The binder in this study covered one face of a β-sheet in a DUF6894 domain-containing protein from Methylobacterium, wrapping around the sheet's edge to reach a neighbouring helix. That surface offered exposed backbone for strand pairing, some nonpolar patches, and plenty of histidine and arginine.

Target sequence: MPVERYRFHCTDGEHAVIDRTGRWVRNPELIWSHAERVAREVMDSCGSQLDWSEWIVDIHDSKGRRAGMLNFTDVRDERQAA

Starting binder, an 84-residue minibinder: MKNLEIVKLEKFPGFYVYRINGELIYIHSLRKLSKKELEEVEEVAKKLKKKAKKIAKEKGKKIIIQEHVSKEEGYFFLLIEIED

At the outset, binder Val7 and Leu9 made backbone hydrogen bonds with target Ala16 and Glu14. Binder Leu4 rested against the target's helix, and Ile6 lay among target His15, Cys46 and Trp55. The binder's later strands crossed the sheet face, over target Arg7, His9, Ile18 and His60.

All structures and binding outcomes here were predicted by computer, and none was measured. In each step, a script made one or two mutations in the binder, and the variant was compared with the reference, the best design up to that point.

## Step 1: positions 2 and 9

Lys2→Pro + Leu9→Tyr was predicted to be deleterious, and the variant could not be placed reliably on the target. Binder Lys2 had made no lasting contact, but Leu9 had lain along target Gly13 to Ala16 while pairing with the backbone there. A bulky ring may have crowded that pairing, or proline may have constrained the binder's first loop. Without a dependable structure, both remained guesses.

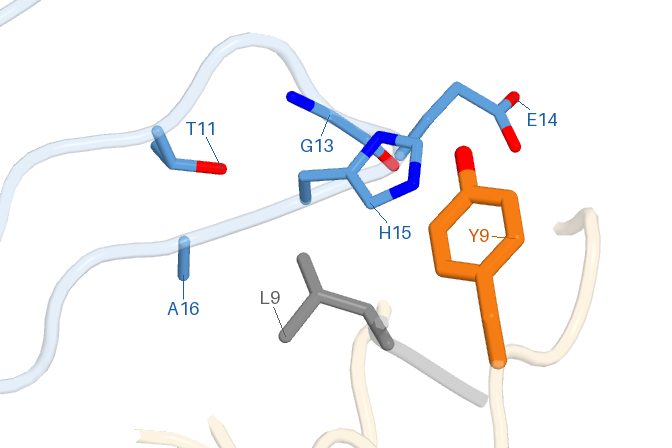
Leu9→Tyr near target Glu14, His15 and Ala16, with the variant laid onto the earlier design's pose; in the close-ups, old side chains are gray, new ones orange and target residues blue. Throughout, dashed lines are the polar contacts of just the one model drawn; the discussion ignores those that don't recur across predictions.

## Step 2: positions 2 and 11

Lys2→Met + Lys11→Ala also came out behind in the prediction, again with no trustworthy arrangement of the complex. Alanine could not keep the salt bridge from binder Lys11, on the first strand, to target Glu14. That was a plausible cost, though it could not be separated from the change at position 2.

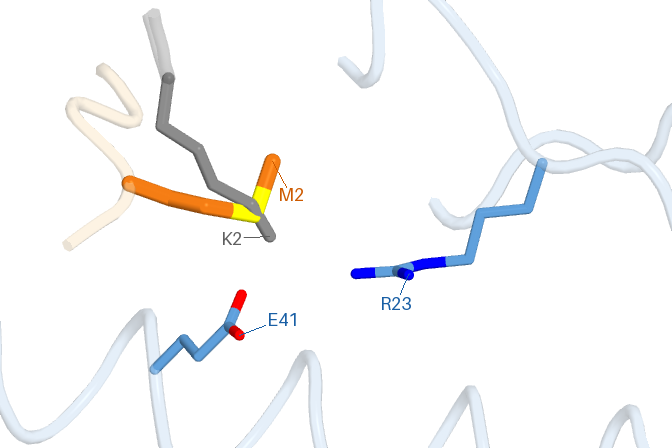
Lys2→Met with target Arg23 and Glu41, the variant overlaid on the earlier design's pose.

## Step 3: positions 6 and 79

Ile6→Trp + Leu79→Gln was expected to reduce affinity, and it left the binder's placement uncertain. Tryptophan may have been too large for the spot Ile6 had occupied among target His15, Cys46 and Trp55. On the binder's fifth strand, glutamine put a polar group where Leu79 had leaned on target Arg7. Either could have been responsible.

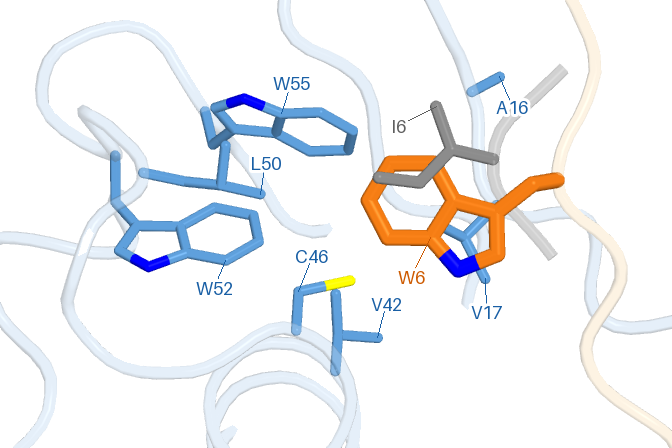
Ile6→Trp among target Val42, Cys46, Trp52 and Trp55.

## Step 4: position 77

Phe77→Tyr was predicted to be strongly beneficial and became the new reference. On the binder's fifth strand, phenylalanine had rested against target His60 and Gly64. Tyrosine kept those contacts and also reached target His9, packing against it and forming a hydrogen bond.

The two side chains differ only by a hydroxyl, and histidine can either donate or accept a hydrogen bond, so the likely explanation was a new polar anchor gained without sacrificing the ring's fit. Farther away, binder Leu4, Val7 and Tyr16 picked up contacts with target Ser45, Ile18 and Glu14, respectively, although Leu9 lost touch with target Gly13.

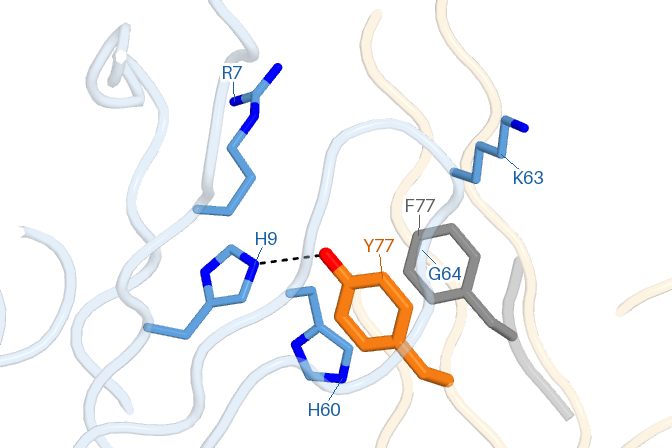
Phe77→Tyr beside target His9, His60 and Gly64.

## Step 5: position 66

Gln66→Glu came out far behind in the prediction. Glutamine, on the binder's fourth strand, had hydrogen-bonded to the backbone of target Ser62. Glutamate gave up that bond but stayed against the serine and formed a salt bridge with target Arg7. Meanwhile, binder His28 traded its contact with target Thr11 for hydrogen bonds to target Asp58 and Arg66, and binder Tyr16 left target Glu14. These exchanges did not readily explain so large a drop, and the mutation was set aside.

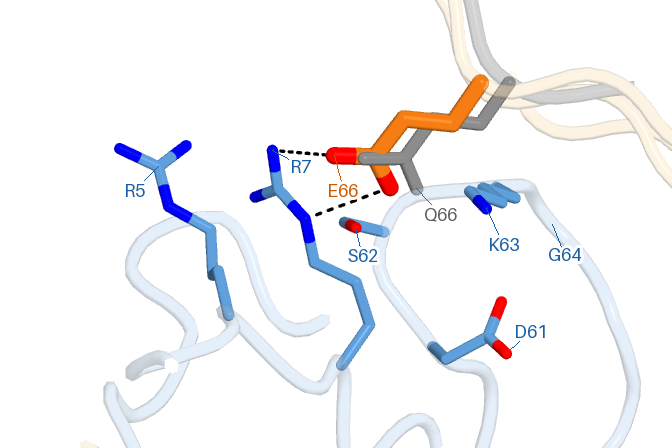
Gln66→Glu near target Arg7 and Ser62.

## Step 6: positions 9 and 16

Leu9→Asp + Tyr16→Trp was predicted to be very harmful. Leucine had paired with the backbone of target Glu14 and covered His15 and Ala16, whereas aspartate only brushed Glu14. Tryptophan, on the binder's second strand, just grazed target Gly13, losing tyrosine's packing on Gly13 and Glu14. Placing an acid beside a glutamate may have loosened the strand pairing, but both mutations shed contacts.

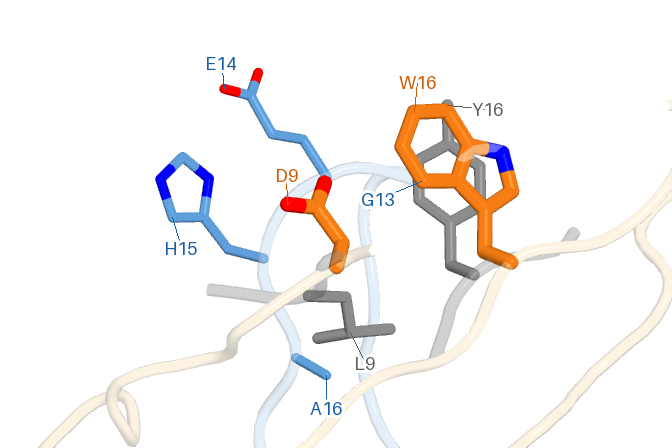
Leu9→Asp + Tyr16→Trp along target Gly13, Glu14, His15 and Ala16.

## Step 7: positions 4 and 16

Leu4→Phe + Tyr16→Phe was expected to lower affinity. Binder Phe4 kept leucine's contacts with Glu41, Val42 and Ser45 on the target's helix and added target Val17. Binder Phe16, however, came away from target Gly13 and Glu14 and only skimmed Thr11. That lost packing may have mattered, and salt bridges gained elsewhere did not rescue the pair.

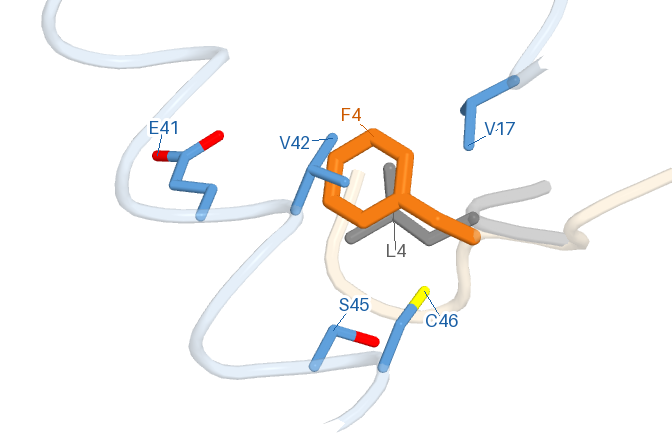
Leu4→Phe against target Val17, Glu41, Val42 and Ser45.

## Step 8: positions 20 and 66

Ile20→Ser + Gln66→Glu was expected to enhance affinity, and both mutations were carried forward in the new reference. Binder Glu66 again replaced the hydrogen bond to target Ser62 with a salt bridge to target Arg7, this time packing against both residues. Position 20, on the binder's second strand, had no persistent target contact as either isoleucine or serine.

An acid suits an arginine-rich surface, yet the same glutamate had fared badly in step 5, and Ser20 was the only difference between the two variants. It may have altered how the binder's sheet settled, but the contacts did not show how. Since serine was never tried alone, the gain belonged to the combination.

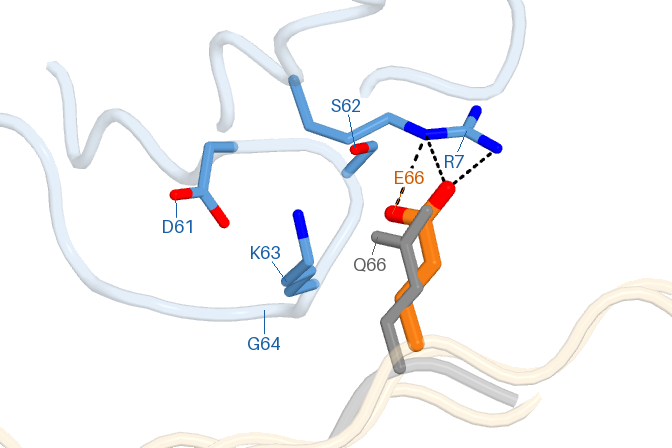
Gln66→Glu with target Arg7, Ser62 and Lys63.

## Step 9: positions 4 and 6

Leu4→Asp + Ile6→Tyr was predicted to be severely deleterious. Aspartate lost leucine's hold on target Glu41, Val42 and Ser45 and touched only Val17. Tyrosine kept target His15 and Trp55 but lost Cys46. The binder's first loop thus let go of the helix, with Met1 also losing its hydrogen bond to target Glu41. A short acid was probably a poor match for a patch made partly of valine and glutamate, though its share of the damage was unknown.

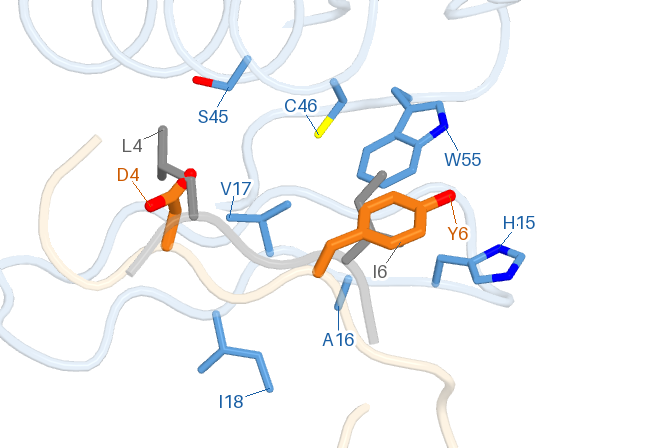
Leu4→Asp + Ile6→Tyr near target His15, Val17, Cys46 and Trp55.

## Step 10: positions 26 and 79

Tyr26→His + Leu79→Ala fell far behind in the prediction. Tyr26, on the binder's third strand, had spanned target His9, Ala16 and Ile18, while the smaller histidine made only glancing contact. Alanine lost Leu79's packing on target Arg7 and His9 altogether. The binder shifted on the target, which suggested that shrinking these side chains together had removed support from the middle of the interface.

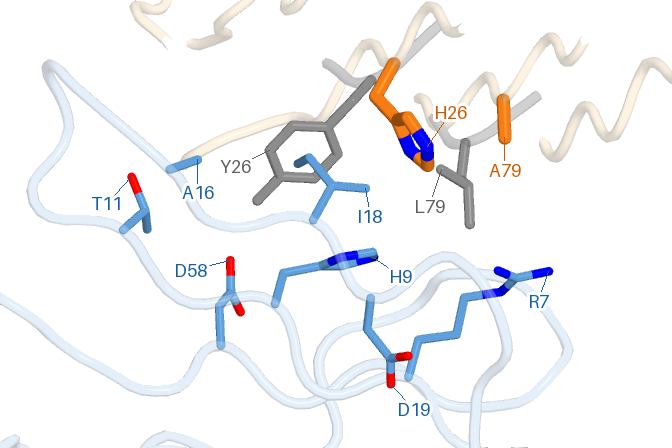
Tyr26→His + Leu79→Ala over target Arg7, His9, Ala16 and Ile18.

## Step 11: position 83

Glu83→Trp was predicted to be neutral, so the reference stayed. This last residue of the binder went from grazing target Arg5 to grazing target Arg20. Tryptophan can stack well on arginine, but at this loose end it apparently never came close enough to help.

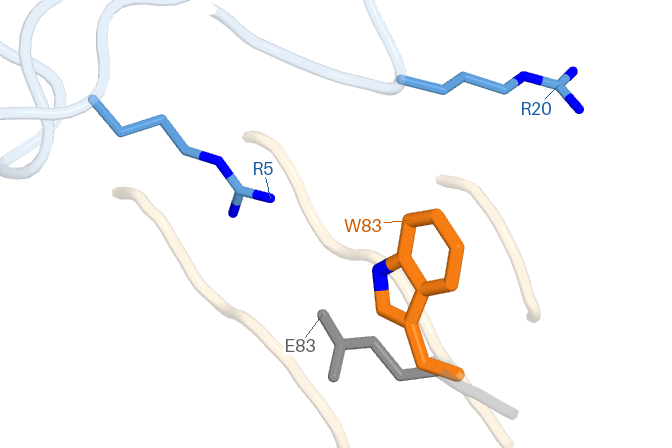
Glu83→Trp near target Arg5 and Arg20.

## Step 12: position 30

Leu30→Met was predicted to be harmless but no improvement, and was not kept. In a binder loop, methionine turned leucine's faint contacts into packing on target Gly13 and Ile56. Next door, binder Ser29 lost its backbone hydrogen bond to target Arg66. The gain and loss may have cancelled, or neither may have mattered much.

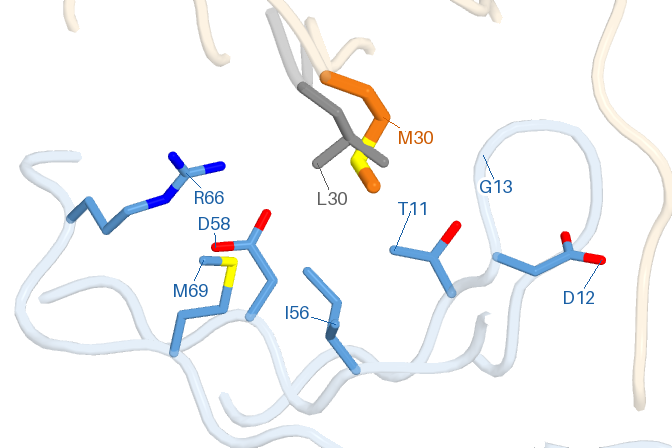
Leu30→Met beside target Gly13, Ile56 and Arg66.

## Step 13: position 8

Lys8→Arg came out level in the prediction, and lysine stayed. From the binder's first strand, both side chains formed a salt bridge with target Glu14 and lay against target His15. Either long, positively charged residue seemed able to do this job.

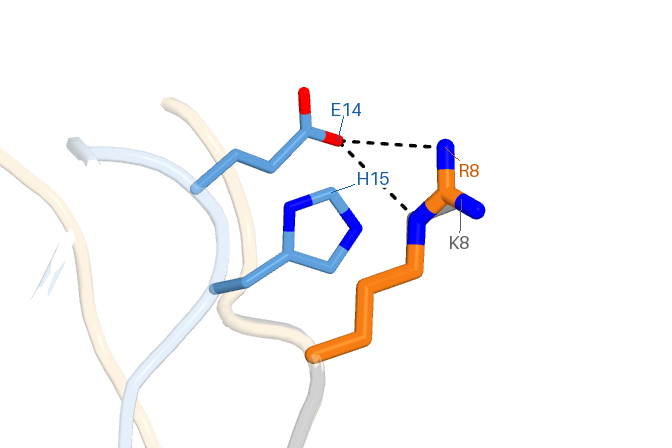
Lys8→Arg with target Glu14 and His15.

## Step 14: positions 1 and 77

Met1→Pro + Tyr77→His was predicted to be harmful. Proline lost methionine's packing on target Val17, Asp19 and Val38, along with its backbone hydrogen bond to target Glu41. Binder His77 stayed on target His60 and Gly64 and hydrogen-bonded to His60, but it no longer reached target His9. Losing that link fitted the lesson of step 4, although the detached first residue could also have contributed.

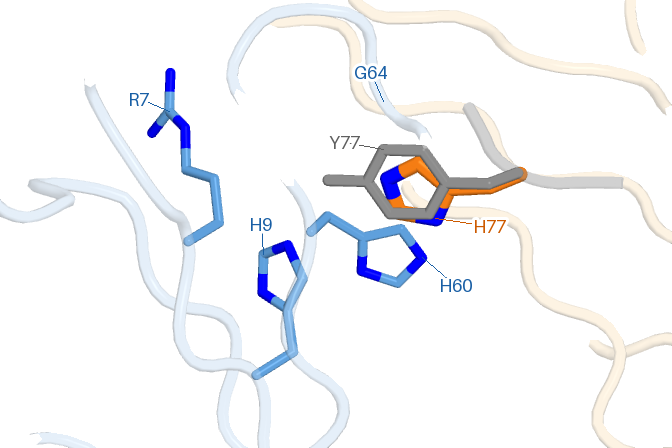
Tyr77→His among target His9, His60 and Gly64.

## Step 15: positions 28 and 77

His28→Gln + Tyr77→Phe was expected to reduce affinity sharply. His28, on the binder's third strand, had hydrogen-bonded to target Thr11 and the backbone of Gly13, whereas glutamine rested on target His60 instead. Binder Phe77 lost the hydrogen bond to target His9 and the packing on His60 and Gly64. Undoing step 4 was a likely cost, probably compounded by losing the binder histidine's bonds.

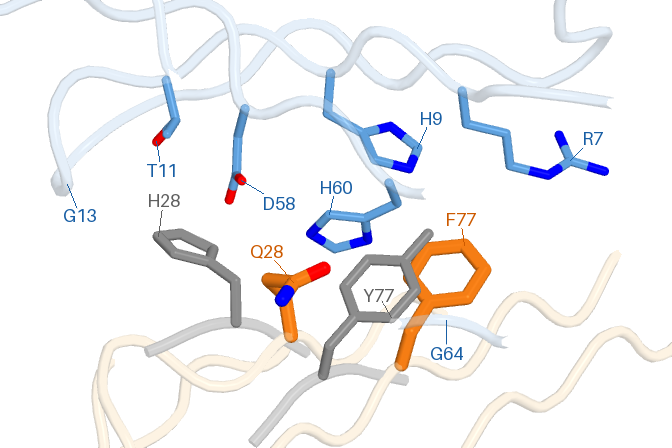
His28→Gln + Tyr77→Phe near target His9, Thr11, Gly13 and His60.

## Step 16: positions 24 and 67

Leu24→Glu + Glu67→Ser was predicted to be highly deleterious. Leu24, on the binder's third strand, had covered target Ile18 and Arg20. Glutamate formed a salt bridge with that arginine but abandoned the isoleucine, and binder Glu81 lost its own bridge to Arg20. The variant may therefore have given up nonpolar packing merely to change the arginine's partner. Position 67 only skimmed target Lys63 and Gly64 in either form, though an indirect effect remained possible.

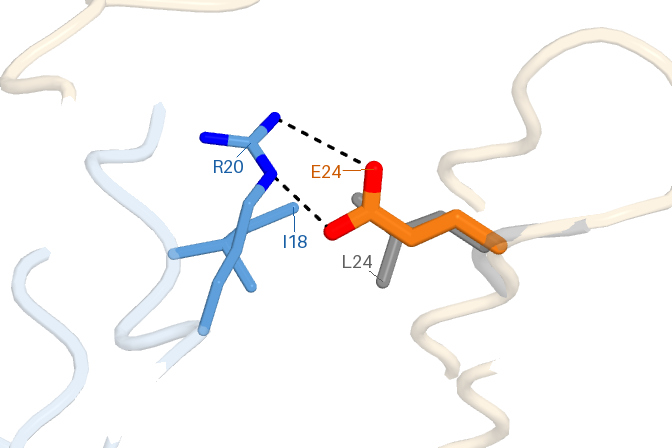
Leu24→Glu beside target Ile18 and Arg20.

## Step 17: positions 5 and 75

Glu5→Gln + Tyr75→Arg was expected to leave affinity about the same and was not adopted. Binder position 5 stayed at the fringe of target Ala16 and Val17. On the binder's fifth strand, Arg75 gave up tyrosine's hydrogen bond and packing with target His60 and brought a positive charge close to target Arg66. That looked unfavorable, and the contacts did not explain why the pair was tolerated.

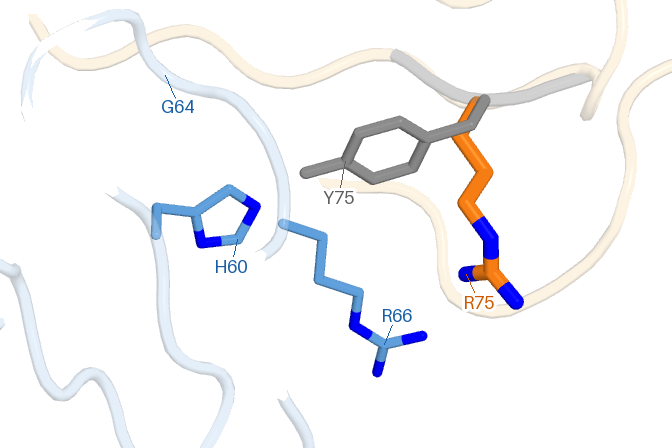
Tyr75→Arg near target His60 and Arg66.

## Step 18: positions 66 and 79

Glu66→Asp + Leu79→Ile came out well behind in the prediction, despite both being conservative mutations. The shorter aspartate kept the salt bridge to target Arg7 but lost the packing on Arg7 and Ser62. Isoleucine still touched target Arg7 but no longer His9. Binder His28 also lost its hydrogen bonds to target Thr11 and Gly13. Side-chain length and branching apparently mattered here, beyond charge and hydrophobicity.

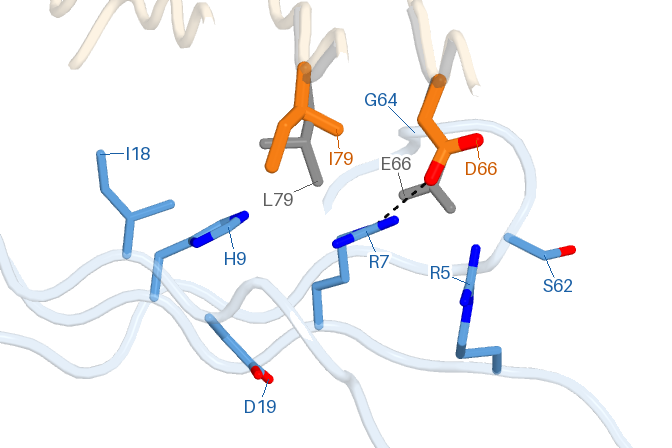
Glu66→Asp + Leu79→Ile with target Arg7, His9 and Ser62.

## Step 19: positions 4 and 77

Leu4→Ile + Tyr77→Ile was expected to weaken binding greatly. Binder Ile4 kept leucine's helix contacts and added target Val17. Binder Ile77 packed on target His60, Gly64 and Arg65, but had neither the reach nor the hydroxyl to engage target His9. Binder His28 lost its hydrogen bond to target Thr11 as well. Position 77 was the likelier cause, since every variant that replaced its tyrosine had lost the His9 bond and fallen behind.

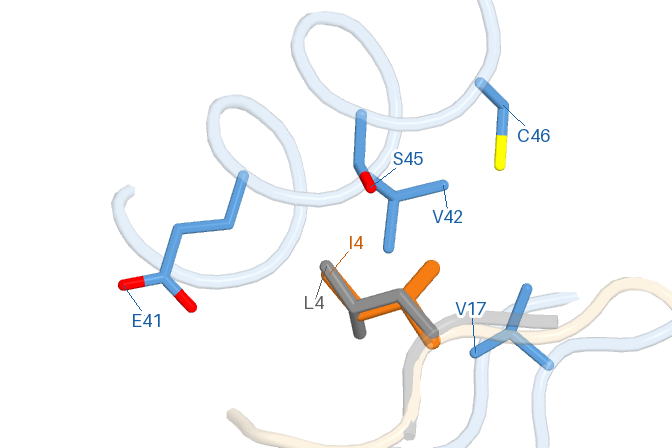
Leu4→Ile against target Val17, Glu41, Val42 and Ser45.

## The resulting design

The best design was the reference from step 8, carrying Ile20→Ser + Gln66→Glu + Phe77→Tyr. It came out far ahead of the start in the prediction, with a confidently modelled interface.

Final binder: MKNLEIVKLEKFPGFYVYRSNGELIYIHSLRKLSKKELEEVEEVAKKLKKKAKKIAKEKGKKIIIEEHVSKEEGYFYLLIEIED

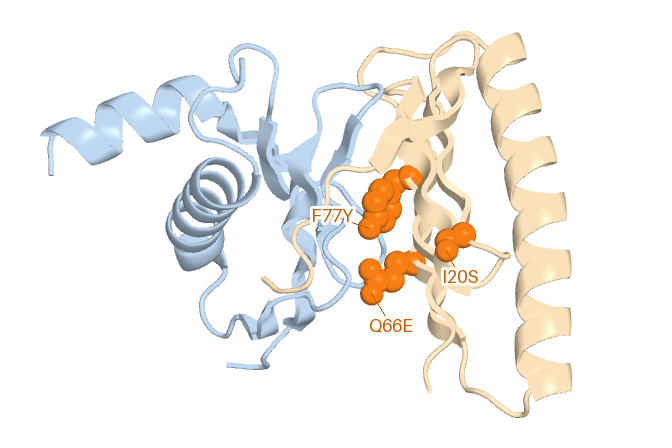
The whole final complex, with the target in pale blue, the binder in pale orange and the side chains that differ from the start as orange spheres.

## What the predictions favored on this target

The clearest preference was for tyrosine at binder position 77, with its ring on target His60 and Gly64 and a hydrogen bond to target His9. Around it, the predictions favored side chains that covered the sheet face: a large aromatic at 26, leucine at 79 over target Arg7 and His9, and leucine at 24 over target Ile18. Binder His28 supplied hydrogen bonds to target Thr11 and Gly13. Glutamate at 66, facing target Arg7, was favored only together with Ser20.

At the sheet's edge, the best design kept backbone pairing through binder Val7 and Leu9, Tyr16 against target Gly13 and Glu14, and a positive residue at 8, where lysine and arginine served equally. Toward the helix, it kept the medium-sized nonpolar residues Met1, Leu4 and Ile6. Most of these preferences came from paired mutations, so they were less certain than the one at 77.

The predictions argued against acids in place of the binder's leucines at 4, 9 and 24, large rings at 6 and 9, and shorter side chains at 26, 66, 77 and 79. Positions 5, 30, 75 and 83 tolerated the mutations tried but offered no gain. Overall, the predictions favored polar bonds added on top of close packing, and a new salt bridge was not enough by itself.